# Mutational analysis of a minibinder against a GCN5 family acetyltransferase

The target was a GCN5 family acetyltransferase from Alphaproteobacteria.

Target sequence: MTLRPARPDEAEALTDLVMRSKQSNGYDDAFMAACADELRVTPSRIAAGNFWVAVAQGALRGCVTLDPDRATGQGTISTFFIDPDAKRQGVGRALWGQVQAAARSQGMSLLKLDADPAAVSFYQAMGFETVREVPSGSIPGRVLPQMELTLPPEA

Starting binder sequence: MDEWVISFEFKGRRIYLFREKGKIYVYVENGPSSELFSDAKEELREYFGDDFEEVMREIRRRLR

A model of the two together, with the target as the first chain:
């Protein structure tokens, strides 16, 4: 398994991966259509950096992004998806290691994300805690747990 | 206008050209990223050095 930056010509394949992963949480087609714009991966987002993929046997198995806010020293994980067919193969742990290392090297003191309820236990295992509820960006009336993890400075 | 991504090799480097929201961007794999014909061309010039004019001719040829 290889971790590397995403490539701009992978935007469509990554959008397909993200959509399949999200839908595997039990969402119907109408729900998926309503959040499709939010989930779309674009070449410009890839080119901006902090976008990693896990590749095994020539196939994309997962991806993760980090959006820094340099004014506050915070980072947002806005995309973290694993191919449903590749779960329990260490892909999530590997991508988490990459994004955590990048966040530390970029001087971030706090990570935050808006979690799909199906993923809360995964983020809790990585040390995140729910700190508030926020509105969904795509589904009116839906709220999501906003989770945070403090990154203590290295001694 | 249609959104697209193309790529080509230039002296061992993969270069991506893509159109997004009416603008054309250049991304060099493991290198700088810039909007084509923008102020960020200086990053491409510094990156390619003496090869800059040749890579720009290749880019223009692929854009028609």
């Amino acid at each position: 398994m290889t971790l590397r930056p995403a490539r701009p010509d992978e935007a469509e394949a990554l959008t397909d991966l993200v959509m399949r992963s999200k839908q595997s949480n039990g969402y119907d087609d109408a729900f998926m259509a309503a959040c499709a714009d939010e989930l779309r991966v674009t070449p410009s987002r890839i080119a901006a950096g902090n976008f990693w993929v896990a590749v095994a046997q020539g196939a994309l198995r997962g991806c993760v992004t980090l959006d820094p806010d340099r004014a506050t020293g915070q980072g947002t994980i806005s995309t973290f998806f694993i191919d449903p067919d590749a779960k329990r193969q260490g892909v999530g742990r590997a991508l988490w290691g990459q994004v955590q290392a990048a966040a530390r090297s970029q001087g971030m003191s706090l990570l935050k994300l808006d979690a799909d309820p199906a993923a809360v236990s995964f983020y809790q295992a990585m040390g995140f805690e729910t700190v508030r509820e926020v509105p969904s960006g795509s589904i009116p009336g839906r709220v999501l747990p906003q989770m945070e993890l403090t990154l203590p400075p290295e001694a | 206008m249609d959104e697209w991504v193309i790529s080509f090799e230039f002296k061992g480097r993969r270069i991506y050209l893509f159109r997004e929201k009416g603008k054309i961007y250049v991304y060099v794999e493991n290198g700088p990223s810039s909007e084509l014909f923008s102020d960020a061309k200086e990053e491409l010039r510094e990156y390619f050095g003496d090869d800059f004019e040749e890579v720009m001719r290749e880019i223009r040829r692929r854009l028609r």

All structures and binding effects were computed in silico rather than measured.

## Trial 1: S34A and E42R

Our calculations indicated that S34A with E42R favored complex formation with the target. Neither binder position, 34 in a loop or 42 in the first helix, engaged the target consistently before or after, so contacts did not explain the gain. The variant became the current lead.

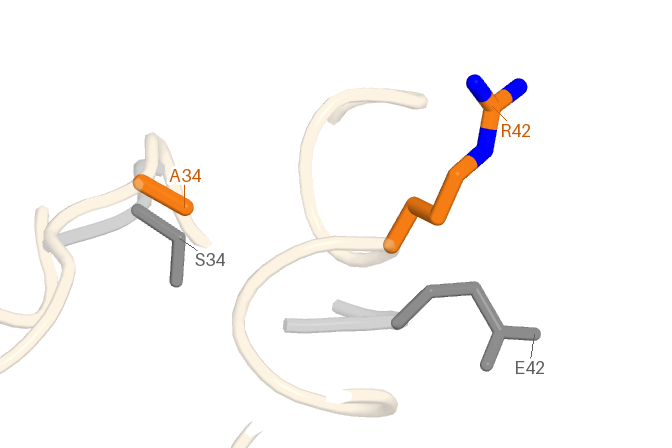
The binder's S34A and E42R sites, with old side chains gray and new ones orange; target residues, blue in close-ups, are too distant to appear here. The close-ups each come from a single predicted structure, whose polar contacts are dashed; a bond that most other predictions lack is treated as absent in the text.

## Trial 2: S33G and A40S

Assuming the binder acquired S33G and A40S, the complex was predicted to be less stable. Loop residue Ser33 had grazed target Ala47, whereas glycine did not, and helical position 40 remained outside the interface. Binder Phe37 newly settled against target Ser44, Ala47 and Ala48, yet this added contact brought no net benefit. The current lead was kept.

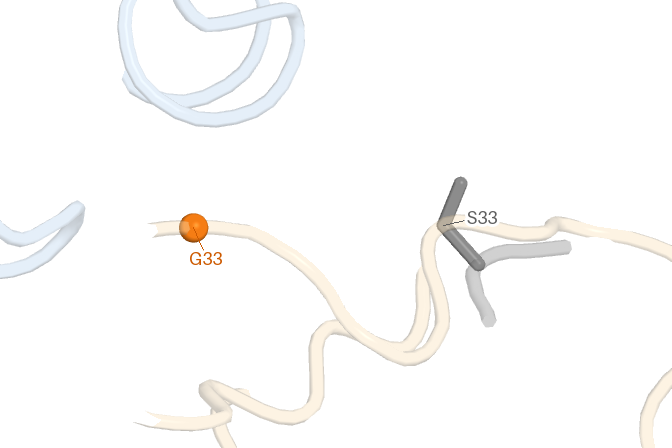
S33G, with the old binder superimposed on the new pose and no target residue in range.

## Trial 3: S7P, P32E, S33G and E35V

In this binder, S7P, P32E, S33G and E35V together boosted predicted binding. Pro7, in the binder's first strand, gained a marginal contact with target Asp9. Gly33 brushed target Ala47 as serine had, and loop positions 32 and 35 stayed clear.

Meanwhile, binder Phe18 lost its contact with target Ala47, and binder Glu29 its salt bridge to target Arg7, suggesting that neither interaction was essential. The source of the gain was unclear, and all four mutations were carried forward.

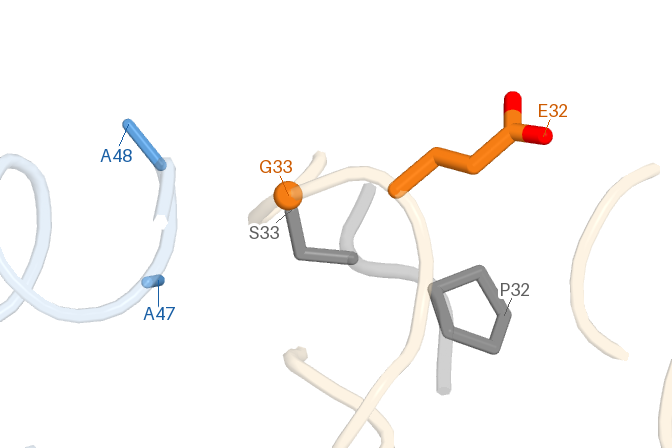
S33G and P32E, shown with target Ala47 and Ala48.

## Trial 4: Y16W, E20Y, Y27F and G33H

All told, the Y16W/E20Y/Y27F/G33H variant was predicted to bind far more weakly, and it could not be placed reliably on the target. In the current lead, the binder's second strand set Tyr16 against target Pro8 and Asp9, while Glu20 hydrogen-bonded to target Ser44, including its backbone. Tyr27, on the third strand, covered target Pro8 and Ala47.

Removing the Glu20 carboxylate may have been costly, as may the added bulk at 16 and 33 or the missing hydroxyl at 27. The variant was dropped.

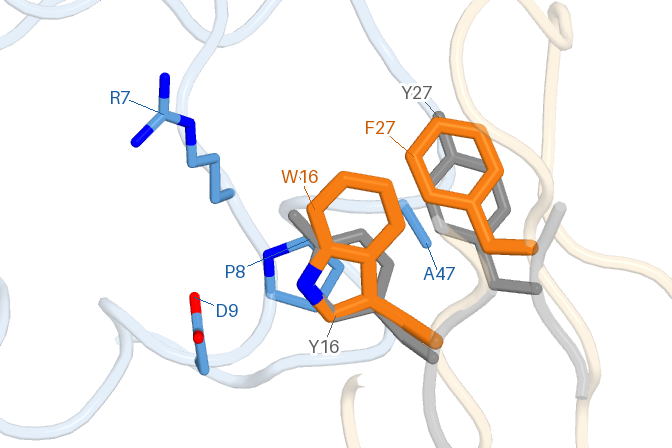
Y16W and Y27F, shown with target Arg7, Pro8, Asp9 and Ala47.

## Trial 5: Y16R and G33A

Calculations indicated that Y16R with G33A strongly disfavored complex formation, leaving the binding mode uncertain. Arginine could in principle pair with target Asp9, but it lacks the ring that Tyr16 laid against target Pro8. That loss seemed a likelier cause than a methyl group at peripheral position 33, although the two were not separated. Neither was kept.

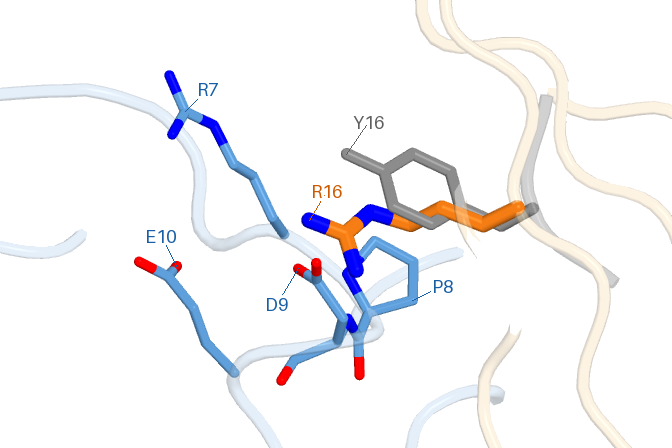
Y16R overlaid on the earlier design's pose, with target Arg7, Pro8, Asp9 and Glu10.

## Trial 6: Y16R, F18Q, E20I and Y27E

With Y16R, F18Q, E20I and Y27E, the complex was expected to be much less stable, and no dependable arrangement emerged. Polar or charged residues replaced the binder's rings facing target Pro8, Pro43 and Ala47, while isoleucine could not reproduce the Glu20 hydrogen bonds. This reversal of polarity probably mismatched both parts of the site. The current lead stood.

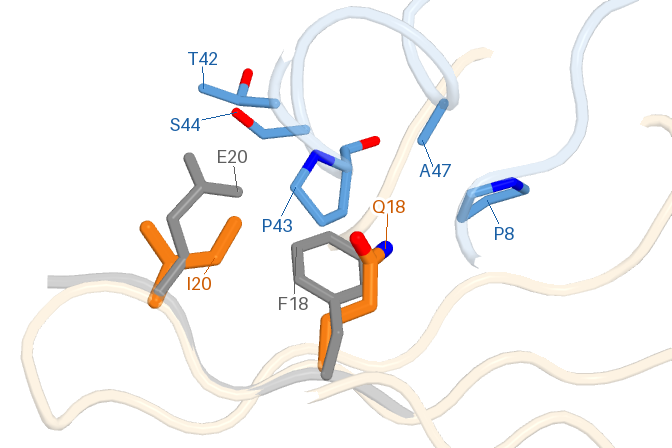
E20I and F18Q overlaid on the earlier design's pose, with target Pro8, Thr42, Pro43, Ser44 and Ala47.

## Trial 7: E3R, V5I, F18Y and E20S

The combination of E3R, V5I, F18Y and E20S sharply reduced predicted binding and left the binder's position unresolved. Binder loop residue Glu3 had formed a salt bridge with target Arg40, which arginine would tend to repel. Val5, on the first strand, had nestled against target Pro8, Asp9 and Pro43. Isoleucine there and tyrosine at 18 added bulk, while Ser20 was perhaps too short to reach target Ser44. The set was rejected.

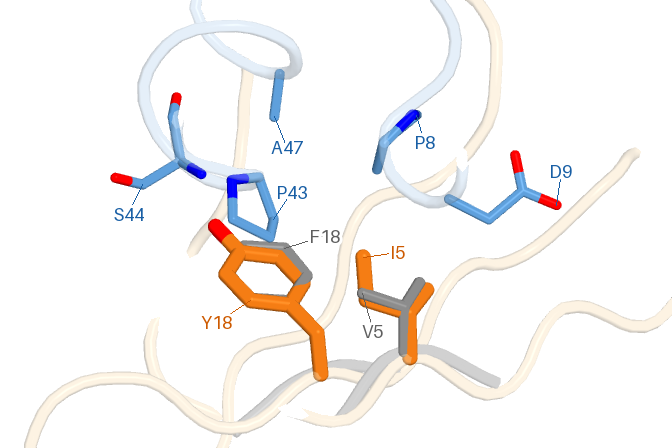
V5I and F18Y overlaid on the earlier design's pose, with target Pro8, Asp9, Pro43, Ser44 and Ala47.

## Trial 8: E3Y, V5Y, E20V and E29Q

Overall, the E3Y/V5Y/E20V/E29Q variant was computed to bind far more weakly, with no credible docked structure. It lacked the binder carboxylates that had engaged target Arg40 and Ser44, and Tyr5 may have overfilled the space between the target's prolines. Binder Glu29 had only skimmed target Arg7, so its neutralization probably mattered less. None was retained.

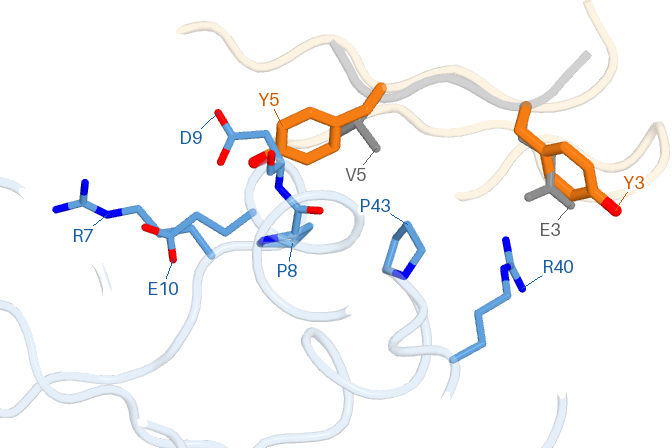
V5Y and E3Y overlaid on the earlier design's pose, with target Arg7, Pro8, Asp9, Arg40 and Pro43.

## Trial 9: E20D and E29G

Our modelling indicated that E20D with E29G strongly disfavored association. Binder Asp20 still hydrogen-bonded to target Ser44, but lost the backbone bond and the snug contact that glutamate had made. Gly29 no longer reached target Arg7, and a new main-chain hydrogen bond between binder Gly33 and target Ala47 did not compensate.

Because aspartate retains the charge but is one methylene shorter, the result suggested that reach mattered at position 20, though E29G may have contributed. Both were discarded.

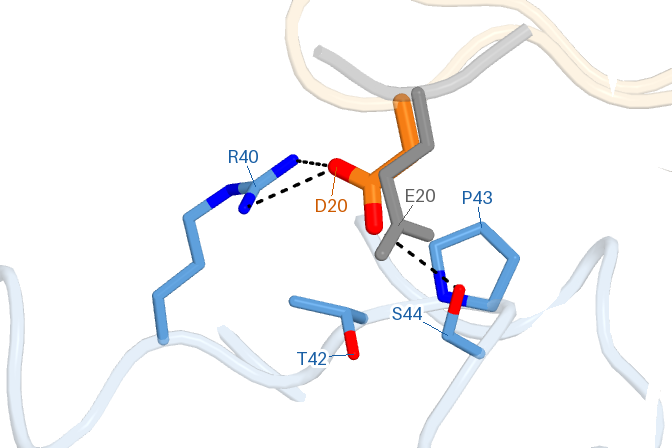
E20D, shown with target Arg40, Thr42, Pro43 and Ser44.

## Trial 10: F18V and E20Y

Once the binder carried F18V and E20Y, the predicted complex was much less stable and its geometry doubtful. Both replaced residues had met the target helix bearing Pro43 and Ser44. Valine probably covered less of it than the Phe18 ring, and tyrosine was unlikely to mimic the hydrogen bonding of Glu20. The current lead was unchanged.

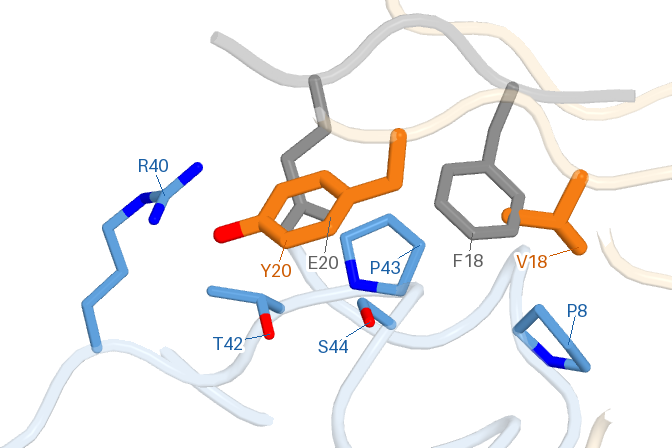
E20Y and F18V, shown with target Pro8, Arg40, Thr42, Pro43 and Ser44.

## Trial 11: V5K, P7K, Y16H and A34I

Introducing V5K, P7K, Y16H and A34I greatly reduced computed binding, and no trustworthy complex was obtained. Although both lysines replaced residues near target Asp9, Lys5 also put a charge where valine had met the target's prolines. His16 offered target Pro8 a smaller, more polar ring, and Ile34 enlarged a loop residue that had just reached target Ala47. Any of these could have contributed, and all were dropped.

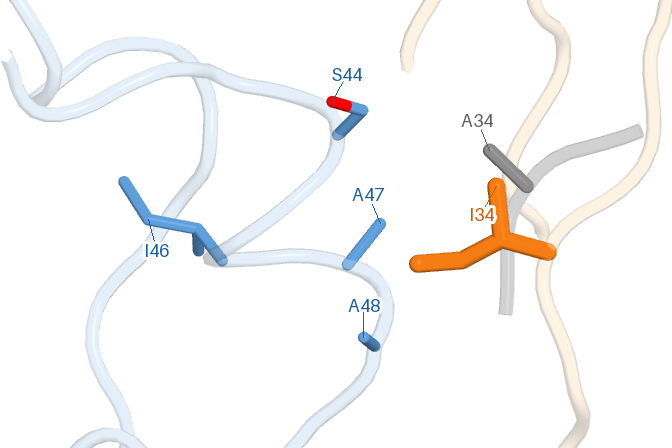
A34I overlaid on the earlier design's pose, with target Ser44, Ile46, Ala47 and Ala48.

## Trial 12: V5M, P7K, Y16R and F18W

On balance, the V5M/P7K/Y16R/F18W variant was expected to bind far more weakly, and its orientation was undetermined. Met5 and Trp18 remained hydrophobic but were larger than the residues that had fitted against target Pro43. Positive charges at binder positions 7 and 16, near target Asp9, apparently could not offset the altered shape. The variant was set aside.

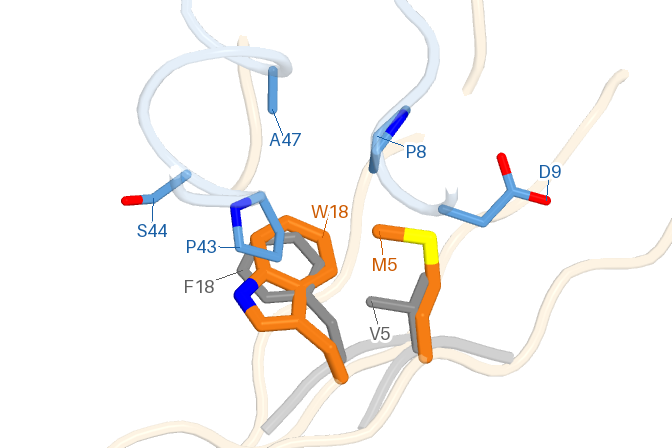
V5M and F18W overlaid on the earlier design's pose, with target Pro8, Asp9, Pro43, Ser44 and Ala47.

## Trial 13: R14A and F18E

The calculations showed R14A with F18E strongly disfavoring the complex, whose structure became uncertain. Arg14, on the binder's second strand, had lain near target Arg7, so alanine should have relieved some repulsion. Any benefit was presumably outweighed by placing a carboxylate where Phe18 had covered target Pro43 and Ser44. Neither mutation was adopted.

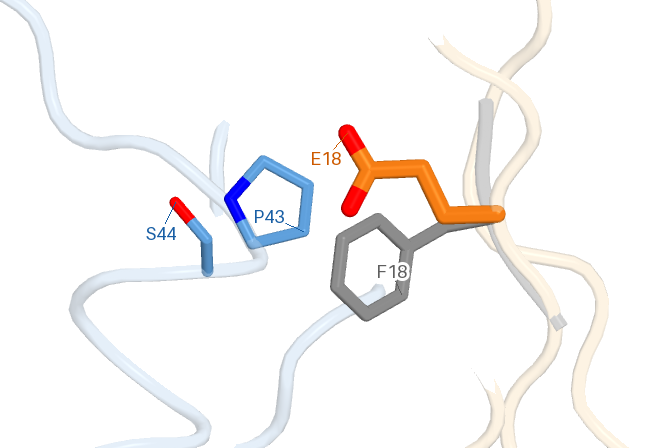
F18E overlaid on the earlier design's pose, with target Pro43 and Ser44.

## Trial 14: Y16R and F18A

Given Y16R and F18A, the complex was predicted to be far less stable, and the binder found no convincing placement. Its second strand had lost both aromatic rings, one against target Pro8 and the other against target Pro43. Such rings stack well on proline, and neither a flexible cation nor a methyl group was likely to substitute. The current lead remained.

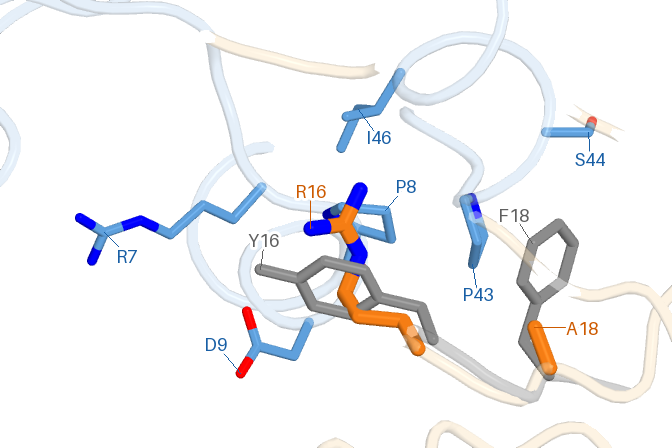
Y16R and F18A overlaid on the earlier design's pose, with target Arg7, Pro8, Asp9, Pro43, Ser44 and Ile46.

## Trial 15: R14L and E20D

In this binder, R14L with E20D markedly reduced predicted binding and gave no reliable bound model. Leucine removed the like charge near target Arg7, while aspartate shortened the side chain that had engaged target Ser44. A second large loss involving E20D, with a different partner mutation, strengthened the inference that glutamate's length mattered. The pair was rejected.

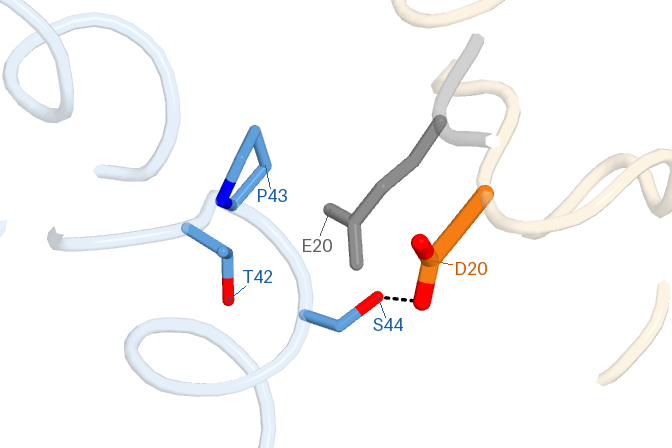
E20D, shown with target Thr42, Pro43 and Ser44.

## Trial 16: E3Q, Y16F, F18Y and E29D

Taken together, E3Q, Y16F, F18Y and E29D gave far weaker modelled binding and an ill-defined complex, although each mutation was conservative. Gln3 lacked the charge to pair with target Arg40, and Asp29 shortened a marginal partner of target Arg7. The aromatic exchanges removed a hydroxyl near target Asp9 and added one near target Pro43. The site may have been sensitive to such small differences, but no single cause was isolated. None was carried forward.

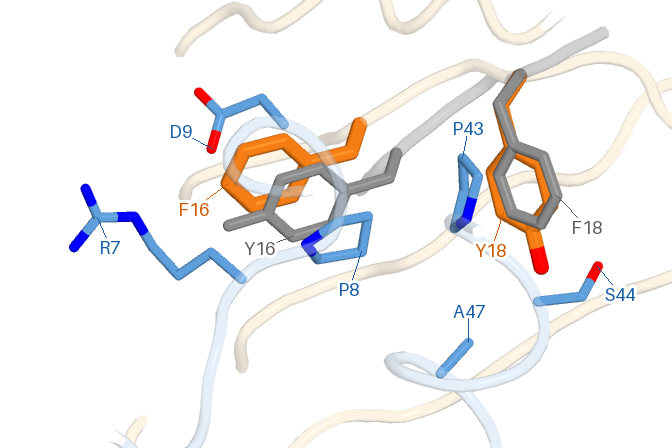
Y16F and F18Y overlaid on the earlier design's pose, with target Arg7, Pro8, Asp9, Pro43, Ser44 and Ala47.

## Trial 17: N30G and F52V

Our calculations indicated that N30G with F52V favored complex formation. Binder position 30, in a loop, and position 52, in the second helix, had no persistent target partner in either design. An indirect effect on the binder's conformation was possible, but the contacts offered no explanation. This variant became the current lead.

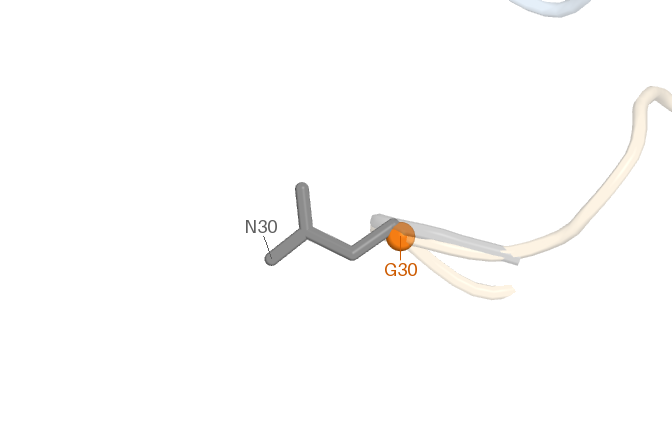
N30G, with no target residue near enough to be drawn.

## Trial 18: M1Q and M56K

Assuming the binder acquired M1Q and M56K, the complex was expected to be about as stable as before. Both methionines, at the N-terminus and in the second helix, lay outside the interface, as did their polar replacements, consistent with the neutral result. The current lead was retained.

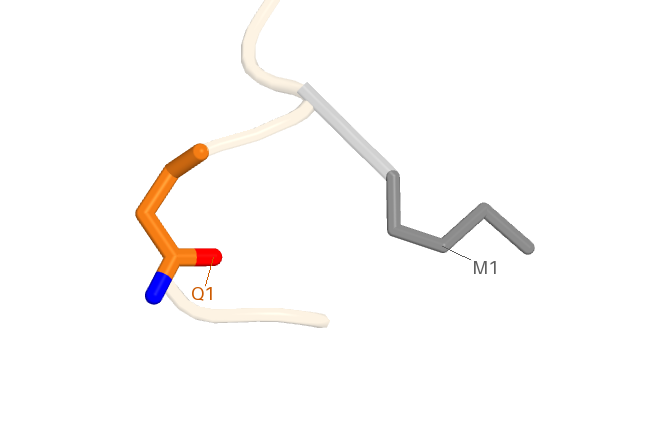
M1Q, with the old binder superimposed on the new pose and no target residue in range.

## Trial 19: E3D and I15V

The E3D and I15V pair did not appreciably alter predicted binding. The shorter Asp3 lost the salt bridge to target Arg40, while position 15, on the binder's second strand, remained out of contact. The bridge therefore appeared dispensable in this background. Neither mutation was kept.

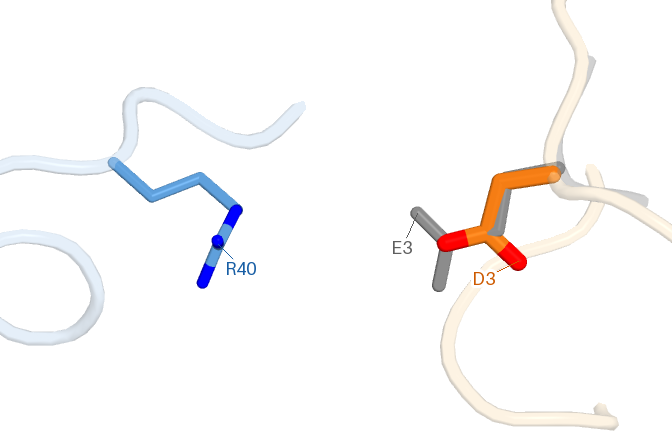
E3D, shown with target Arg40.

## Final design and interface preferences

The best design arose in trial 17 and combined S7P, N30G, P32E, S33G, S34A, E35V, E42R and F52V. It was predicted to bind far better than the starting design, with a confidently modelled interface.

Final binder sequence: MDEWVIPFEFKGRRIYLFREKGKIYVYVEGGEGAVLFSDAKRELREYFGDDVEEVMREIRRRLR

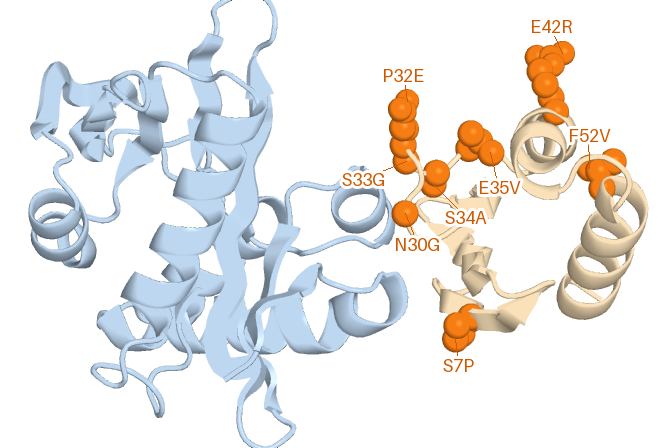
The final complex, with the target pale blue, the binder pale orange and side chains differing from the start as orange spheres.

The predictions favored preserving the binder's strand residues that faced the target's two prolines. These were a compact hydrophobic Val5 against target Pro8, Asp9 and Pro43, and three aromatics: Tyr16 against target Pro8 and Asp9, Phe18 against target Pro43 and Ser44, and Tyr27 against target Pro8 and Ala47. Beside them, position 20 appeared to need a full-length glutamate, which hydrogen-bonded to target Ser44 and also rested against target Thr42 in the final design. Salt bridges to target Arg7 and Arg40 seemed less important.

Every variant altering binder position 5, 16, 18, 20 or 27 was predicted to bind far more weakly, although these mutations always came in combinations, leaving individual contributions inferred. The calculations thus argued against adding charge or bulk around the target's prolines, removing the aromatic rings, or shortening or neutralizing Glu20. They favored keeping this core intact and varying the surrounding positions, where all the predicted gains arose.